# Side-chain replacements in a minibinder against a Paenibacillus acyl-CoA thioesterase

The starting design is a 64-residue minibinder that lays one of its strands alongside a strand of the target, an acyl-CoA thioesterase from Paenibacillus. All structures and binding outcomes here are computed, and none comes from an experiment.

Target sequence: MQEMTQDKWHRHELRVRYAETDQMGVVYHANYLAWLEIGRTELIRDLGFPYRKVEEMGLLLPVTEANLVYKKPARYDDLVQVLTRVTQLSGVRLQFGYEIRHGESEELLVTGTTSHVWVNPSWRPVRIEREAPELWALLASYMT

Starting binder: MSKFPPKVTVFTNKKGEKSFYLNGKLVPADREGPFPGEEYEERVVSLLTVEEARELLEELIAAQ

Predicted structure:
């Protein structure tokens, strides 16, 4: 059992809204990407860096790639846990790993990753270690 | 829209069958994705030039 990995997961819980589902009550696949965004945004917020503050510091974090595996659907009115961790933090790059689980059964619904690059407002890559050393250190402590 | 960087999306089912999209439009495909009702993967690659997106699609299609 690898408890260190579990200790590094940020958890955000949400209730599936009707607007997120098709006419059969099944969540549209595109909404899972939005849930991943919520997960990483809330992780960084809990470190003391809401995205507004990060942007005020002159830092942007665009997505370069996303990978998802859809195993089982979430449905209208389910409780869902979005689990987020940092899987890579080096140079100008940041990668998050995700699990989306049913809130009651803990059944794994979706796994995923998102890959990002730190850029300034001119869209040039920047090294977060230099530009925001406190944020760098906090993200590094979350890495698994 | 030509003013936004192109985005390449690939769906893959458990049998390894793939569907390719450029900016949401299906590009020569035997089967449409997403594959509801089964396990499947989605890969989205962003921040590409038009030429990089075309080259990636050609590589992925040739590799199937």
């Amino acid at each position: 059992m690898q408890e260190m990995t579990q200790d590094k997961w940020h958890r955000h819980e949400l209730r599936v809204r009707y607007a997120e589902t098709d006419q059969m009550g099944v969540v549209y696949h595109a909404n899972y990407l939005a849930w991943l965004e919520i997960g990483r945004t809330e992780l960084i917020r809990d470190l003391g860096f809401p995205y507004r503050k990060v942007e005020e510091m002159g830092l942007l974090l665009p997505v370069t790639e996303a990978n998802l595996v859809y195993k089982k659907p979430a449905r209208y009115d389910d409780l869902v846990q979005v689990l987020t961790r940092v899987t890579q933090l080096s140079g100008v790059r940041l990668q998050f790993g995700y699990e989306i689980r049913h809130g009651e059964s803990e059944e794994l619904l979706v796994t995923g990753t998102t890959s990002h690059v730190w850029v300034n407002p001119s869209w040039r890559p920047v090294r977060i270690e230099r530009e925001a050393p406190e944020l760098w250190a906090l993200l590094a402590s979350y890495m698994t | 829209m030509s003013k936004f960087p192109p985005k390449v999306t690939v769906f893959t089912n458990k049998k390894g069958e793939k569907s390719f999209y450029l900016n949401g439009k299906l590009v020569p495909a035997d089967r449409e994705g997403p594959f509801p009702g089964e396990e499947y993967e989605e890969r989205v690659v962003s921040l590409l030039t038009v030429e990089e997106a075309r080259e990636l699609l050609e590589e992925l299609i040739a590799a199937q």

Along the binder's fourth strand and the following loop, Tyr40, Glu42, Val44 and Ser46 make backbone hydrogen bonds with target Tyr70, Leu68, Ala66 and Thr64, respectively. Salt bridges join binder Glu39 to target Lys71 and binder Arg43 to target Glu65. Nearby, binder Phe11 and Pro34 rest against target His29, which sits in a helix.

Each variant is built from and compared with the parent sequence, meaning the best design so far.

## Proline 34 to threonine

Binder Pro34 lies in a loop that touches target His29. Due to its replacement with threonine, the predicted interaction is badly undermined, and no reliable bound arrangement emerges. A small polar side chain may encourage a different loop shape.

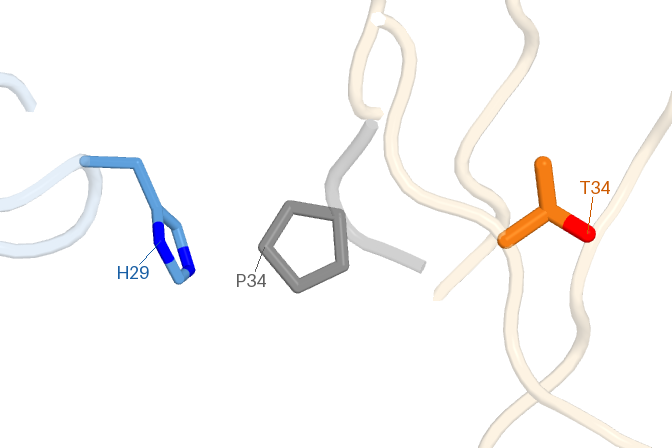
Proline 34 to threonine, overlaid on the parent's pose, with the old side chain gray, the new one orange and target His29 blue. These views use one predicted model apiece and draw its polar contacts as dashes; the text counts only contacts that most of the models share.

## Glutamate 39 to glutamine

Just before the pairing strand, binder Glu39 lies against target Val69 and bridges to Lys71. Per the predictions, glutamine appears to compromise binding severely. The binder's placement becomes uncertain. Glutamine has nearly the same size but no charge, so the lost salt bridge is the likely cause.

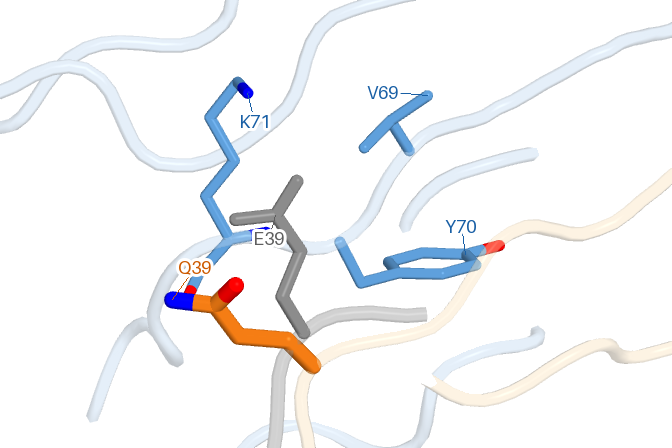
Glutamate 39 to glutamine, with target Val69, Tyr70 and Lys71.

## Arginine 43 to serine

Binder Arg43 reaches from the pairing strand to target Glu65 and Asn67. What the serine variant does to predicted binding is reduce it sharply. No convincing complex forms in the model, plausibly because serine can neither pair with the glutamate's charge nor cover the neighboring surface.

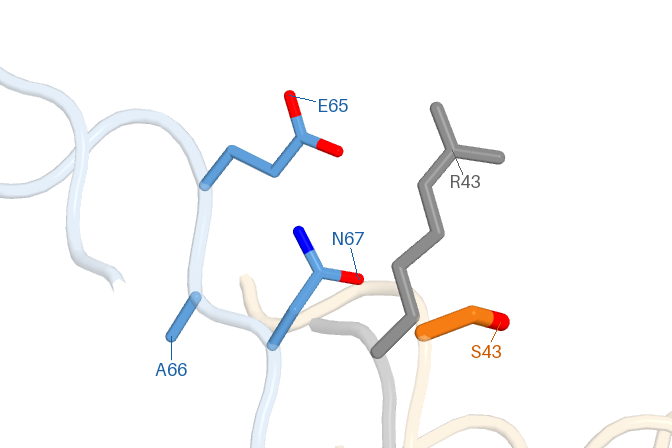
Arginine 43 to serine, with target Glu65, Ala66 and Asn67.

## Glutamate 42 to aspartate

Besides its backbone bond to target Leu68, binder Glu42 leans on target Tyr70 and hydrogen-bonds to it. Aspartate here greatly weakens modelled binding and leaves the docking unresolved. The charge is unchanged but the side chain is one carbon shorter, which suggests that reach matters.

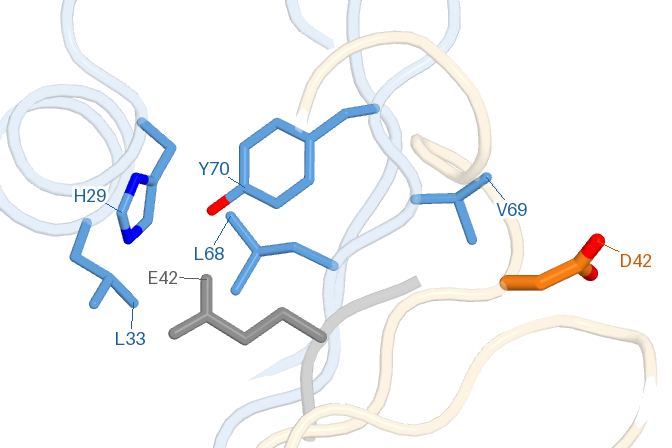
Glutamate 42 to aspartate, overlaid on the parent's pose, with target His29, Leu68 and Tyr70.

## Glutamate 42 to lysine

Lysine puts a long, positive side chain where binder Glu42 meets target Tyr70. With this replacement, the computed interaction is heavily undermined, and there are no trustworthy contacts to inspect. Lysine has length but cannot accept a hydrogen bond, which may be what the tyrosine asks of its partner.

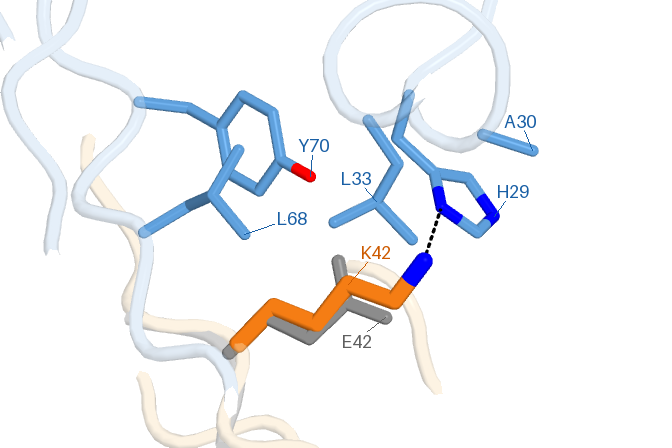
Glutamate 42 to lysine, with target His29, Leu33 and Tyr70.

## Proline 34 to phenylalanine

This variant swaps the binder proline beside target His29 for an aromatic residue. In the calculations, it appears to be neutral, and the parent sequence stays. Phe34 makes no lasting target contact, so touching His29 from this position seems dispensable.

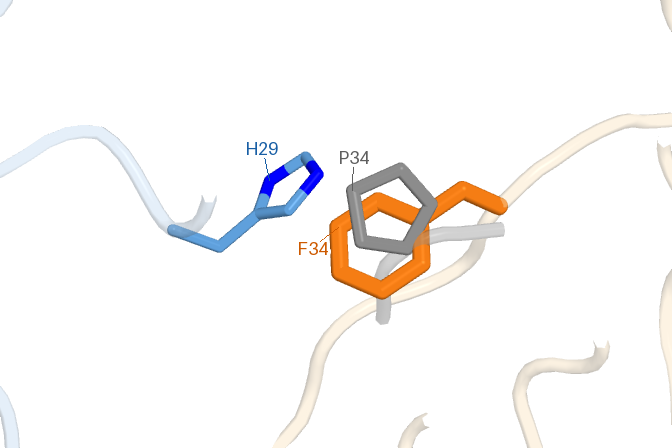
Proline 34 to phenylalanine, with target His29.

## Proline 34 to serine

Serine now replaces the same binder proline next to target His29. Its effect on expected binding is a large reduction, with no dependable placement on the target. Serine and threonine both fare badly where phenylalanine is tolerated, so the loop may need a nonpolar residue to hold its shape.

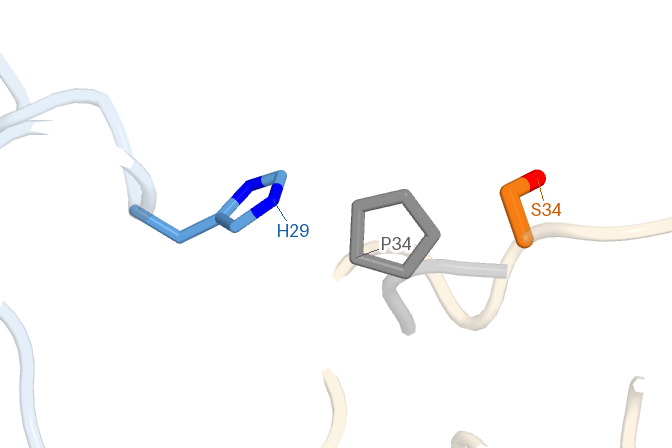
Proline 34 to serine, with target His29.

## Serine 46 to tyrosine

Binder Ser46, just past the pairing strand, bonds through its backbone to target Thr64. Tyrosine here leaves predicted binding about as it is and is not kept. Tyr46 retains that bond and also lies against target Val63, Thr64 and Glu65, but the added contact apparently brings little net benefit.

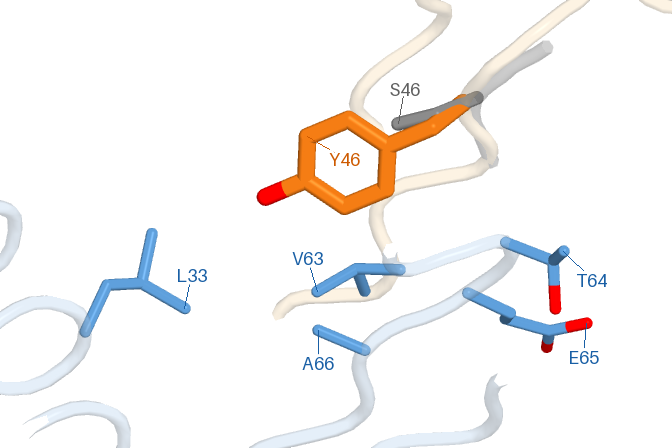
Serine 46 to tyrosine, with target Val63, Thr64 and Glu65.

## Proline 28 to tyrosine

Pro28, in the binder's third strand, has no consistent contact with the target. Due to the tyrosine replacement, the predicted interaction is reinforced, and this variant becomes the parent sequence.

Tyr28 also stays off the target, but binder Leu47 gains contact with target Val63. Proline lacks a backbone amide hydrogen and fits strands poorly, so tyrosine may help indirectly by steadying the binder's sheet.

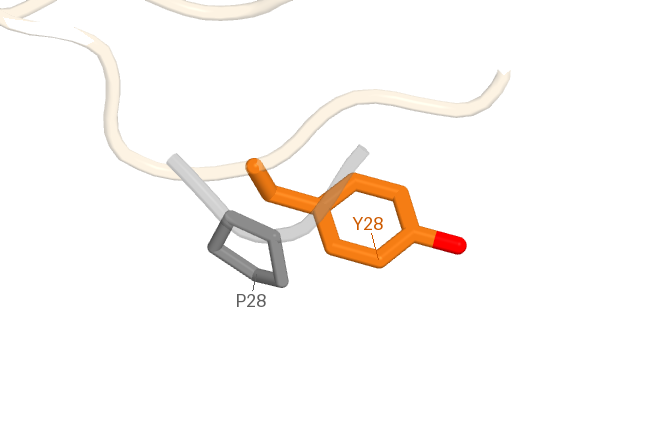
Proline 28 to tyrosine, with no target residue near enough to draw.

## Glutamate 42 to arginine

On the new parent, arginine replaces the binder glutamate that hydrogen-bonds to target Tyr70. Per the modelling, this appears to compromise binding severely, and the complex has no well-defined geometry. Like lysine, arginine reverses the charge and offers donors where an acceptor is probably preferred.

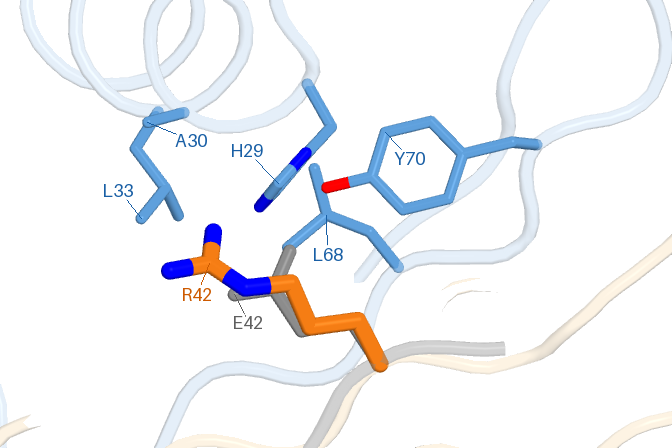
Glutamate 42 to arginine, with target His29, Leu33 and Tyr70.

## Glutamate 42 to isoleucine

Here binder Glu42, the partner of target Leu68 and Tyr70, becomes branched and nonpolar. What this does to computed binding is reduce it, though less drastically than the other replacements at this position.

Ile42 keeps the backbone bond to Leu68 and touches target His29, but no longer engages Tyr70. Binder Glu41 gains a hydrogen bond to target Asn67, while binder Leu47 comes away from target Pro62, Val63 and Thr64. Isoleucine's liking for strands may preserve the pairing without making up for the Tyr70 bond.

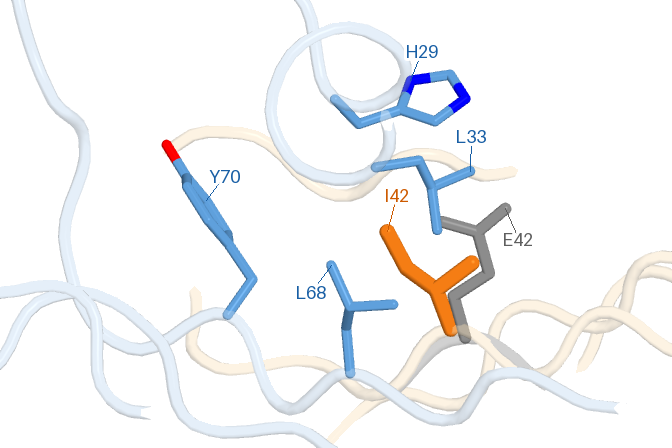
Glutamate 42 to isoleucine, with target His29, Leu68 and Tyr70.

## Arginine 43 to tyrosine

In the parent, binder Arg43 still bridges to target Glu65 and rests on Asn67. Tyrosine in its place greatly weakens predicted binding, leaving no credible docked structure. Since neither a small nor a bulky neutral residue serves, the positive charge is probably important.

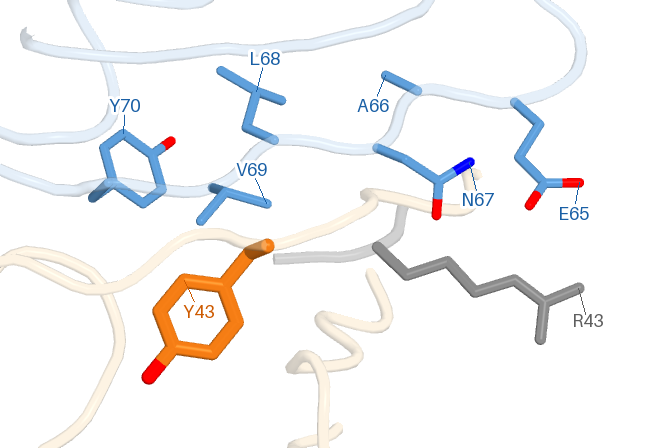
Arginine 43 to tyrosine, overlaid on the parent's pose, with target Glu65 through Tyr70.

## Leucine 47 to isoleucine

The binder's loop residue Leu47 nestles against target Pro62, Val63, Thr64 and Trp123. With isoleucine, the modelled interaction is undermined. Ile47 holds none of those contacts, although binder Ser46 gains a hydrogen bond to the backbone of target Val63. Branching closer to the backbone may fit this patch less well.

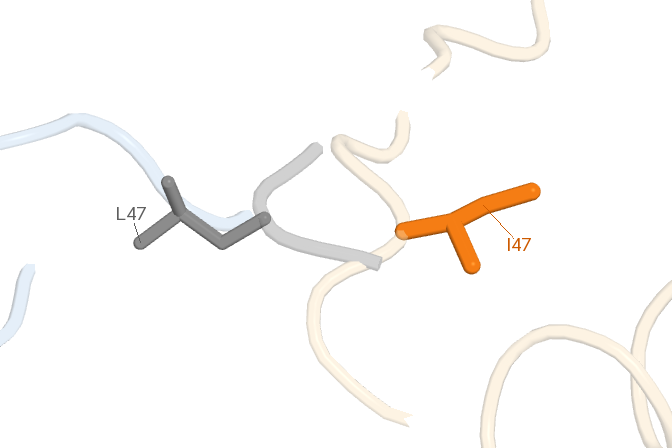
Leucine 47 to isoleucine, with the parent overlaid on the variant's pose and no target residue within drawing range.

## Glutamate 58 to lysine

Glu58 sits in the binder's helix without a steady target partner. In the predictions, lysine appears to boost binding, so it joins Tyr28 in the parent sequence.

Lys58 has no steady partner either, and binder Leu47 loses its contacts with target Pro62, Val63 and Thr64. The contacts do not explain this gain.

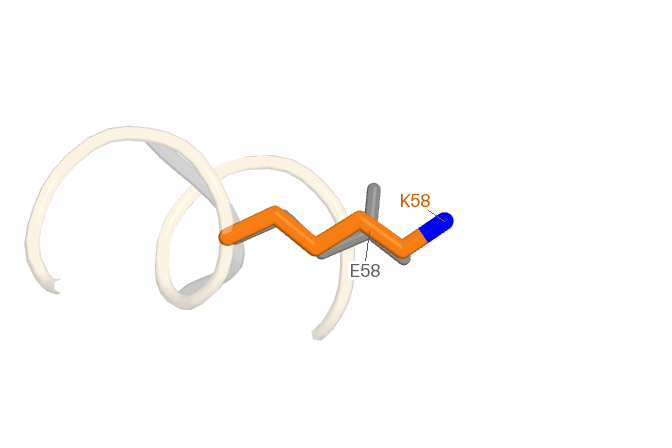
Glutamate 58 to lysine, with no target residue close enough to show.

## Proline 5 to threonine

Pro5 lies in a loop near the binder's amino terminus and does not regularly touch the target. What threonine does to expected binding is essentially nothing, and it is not carried forward. Thr5 stays off the interface, while binder Leu47 picks up target Pro62, Val63 and Trp123, evidently not enough to improve the design.

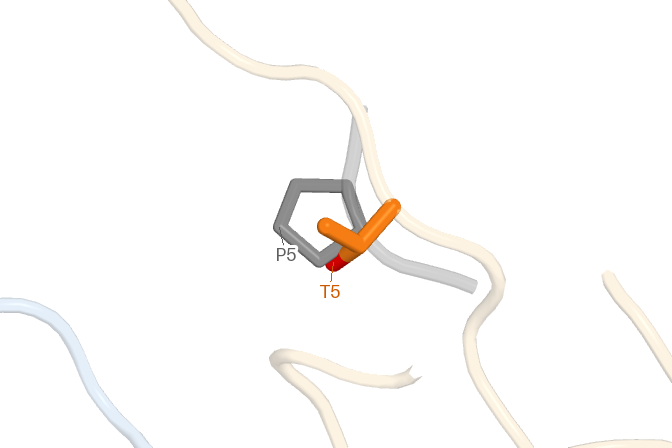
Proline 5 to threonine, with no target residue in drawing range.

## Proline 6 to alanine

Binder Pro6, in the same loop, also lacks a stable target contact. Alanine here strengthens predicted binding and is kept.

Ala6 does not engage the target, but binder Leu47 gains contact with target Pro62 and Trp123. Similar gains accompany the neutral Thr5 variant, so they are a weak explanation. Alanine may instead ease the backbone leading into the first strand.

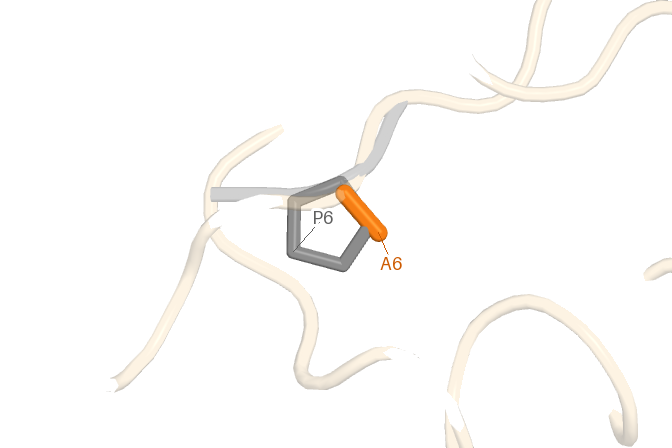
Proline 6 to alanine, with no target residue near enough to include.

## The resulting design and what the target wants

The best design combines proline 28 to tyrosine, glutamate 58 to lysine and proline 6 to alanine. It is predicted to bind far better than the start, with a confidently modelled interface.

Final binder: MSKFPAKVTVFTNKKGEKSFYLNGKLVYADREGPFPGEEYEERVVSLLTVEEARELLKELIAAQ

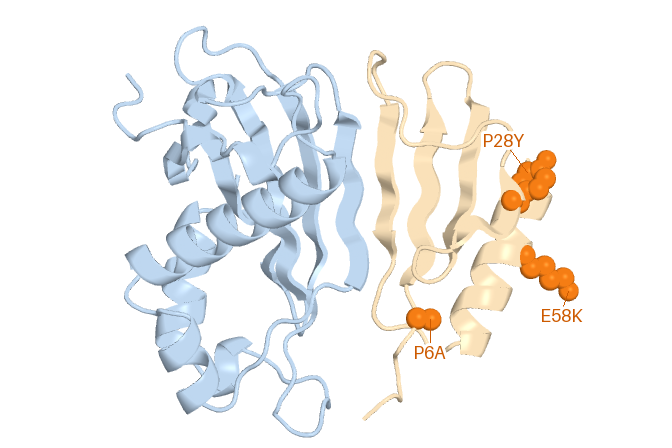
The final complex, with the target pale blue, the binder pale orange and the replaced side chains Ala6, Tyr28 and Lys58 as orange spheres.

The predictions favor a binder whose backbone pairs with the target from Thr64 to Tyr70. Three binder side chains appear to carry that pairing: a negative glutamate at 39 for target Lys71, a full-length glutamate at 42 for target Tyr70, and a positive arginine at 43 for target Glu65. At the edges, the models prefer proline or phenylalanine at binder position 34, and leucine over isoleucine at 47, near target Pro62 and Trp123.

They disfavor neutralizing either salt bridge, shortening Glu42 or changing its charge, and placing a small polar residue at 34. Extra contact alone, as with Tyr46, does not ensure improvement. The predicted gains all come from binder positions outside the interface, which suggests keeping the pairing strand intact and refining the fold that supports it.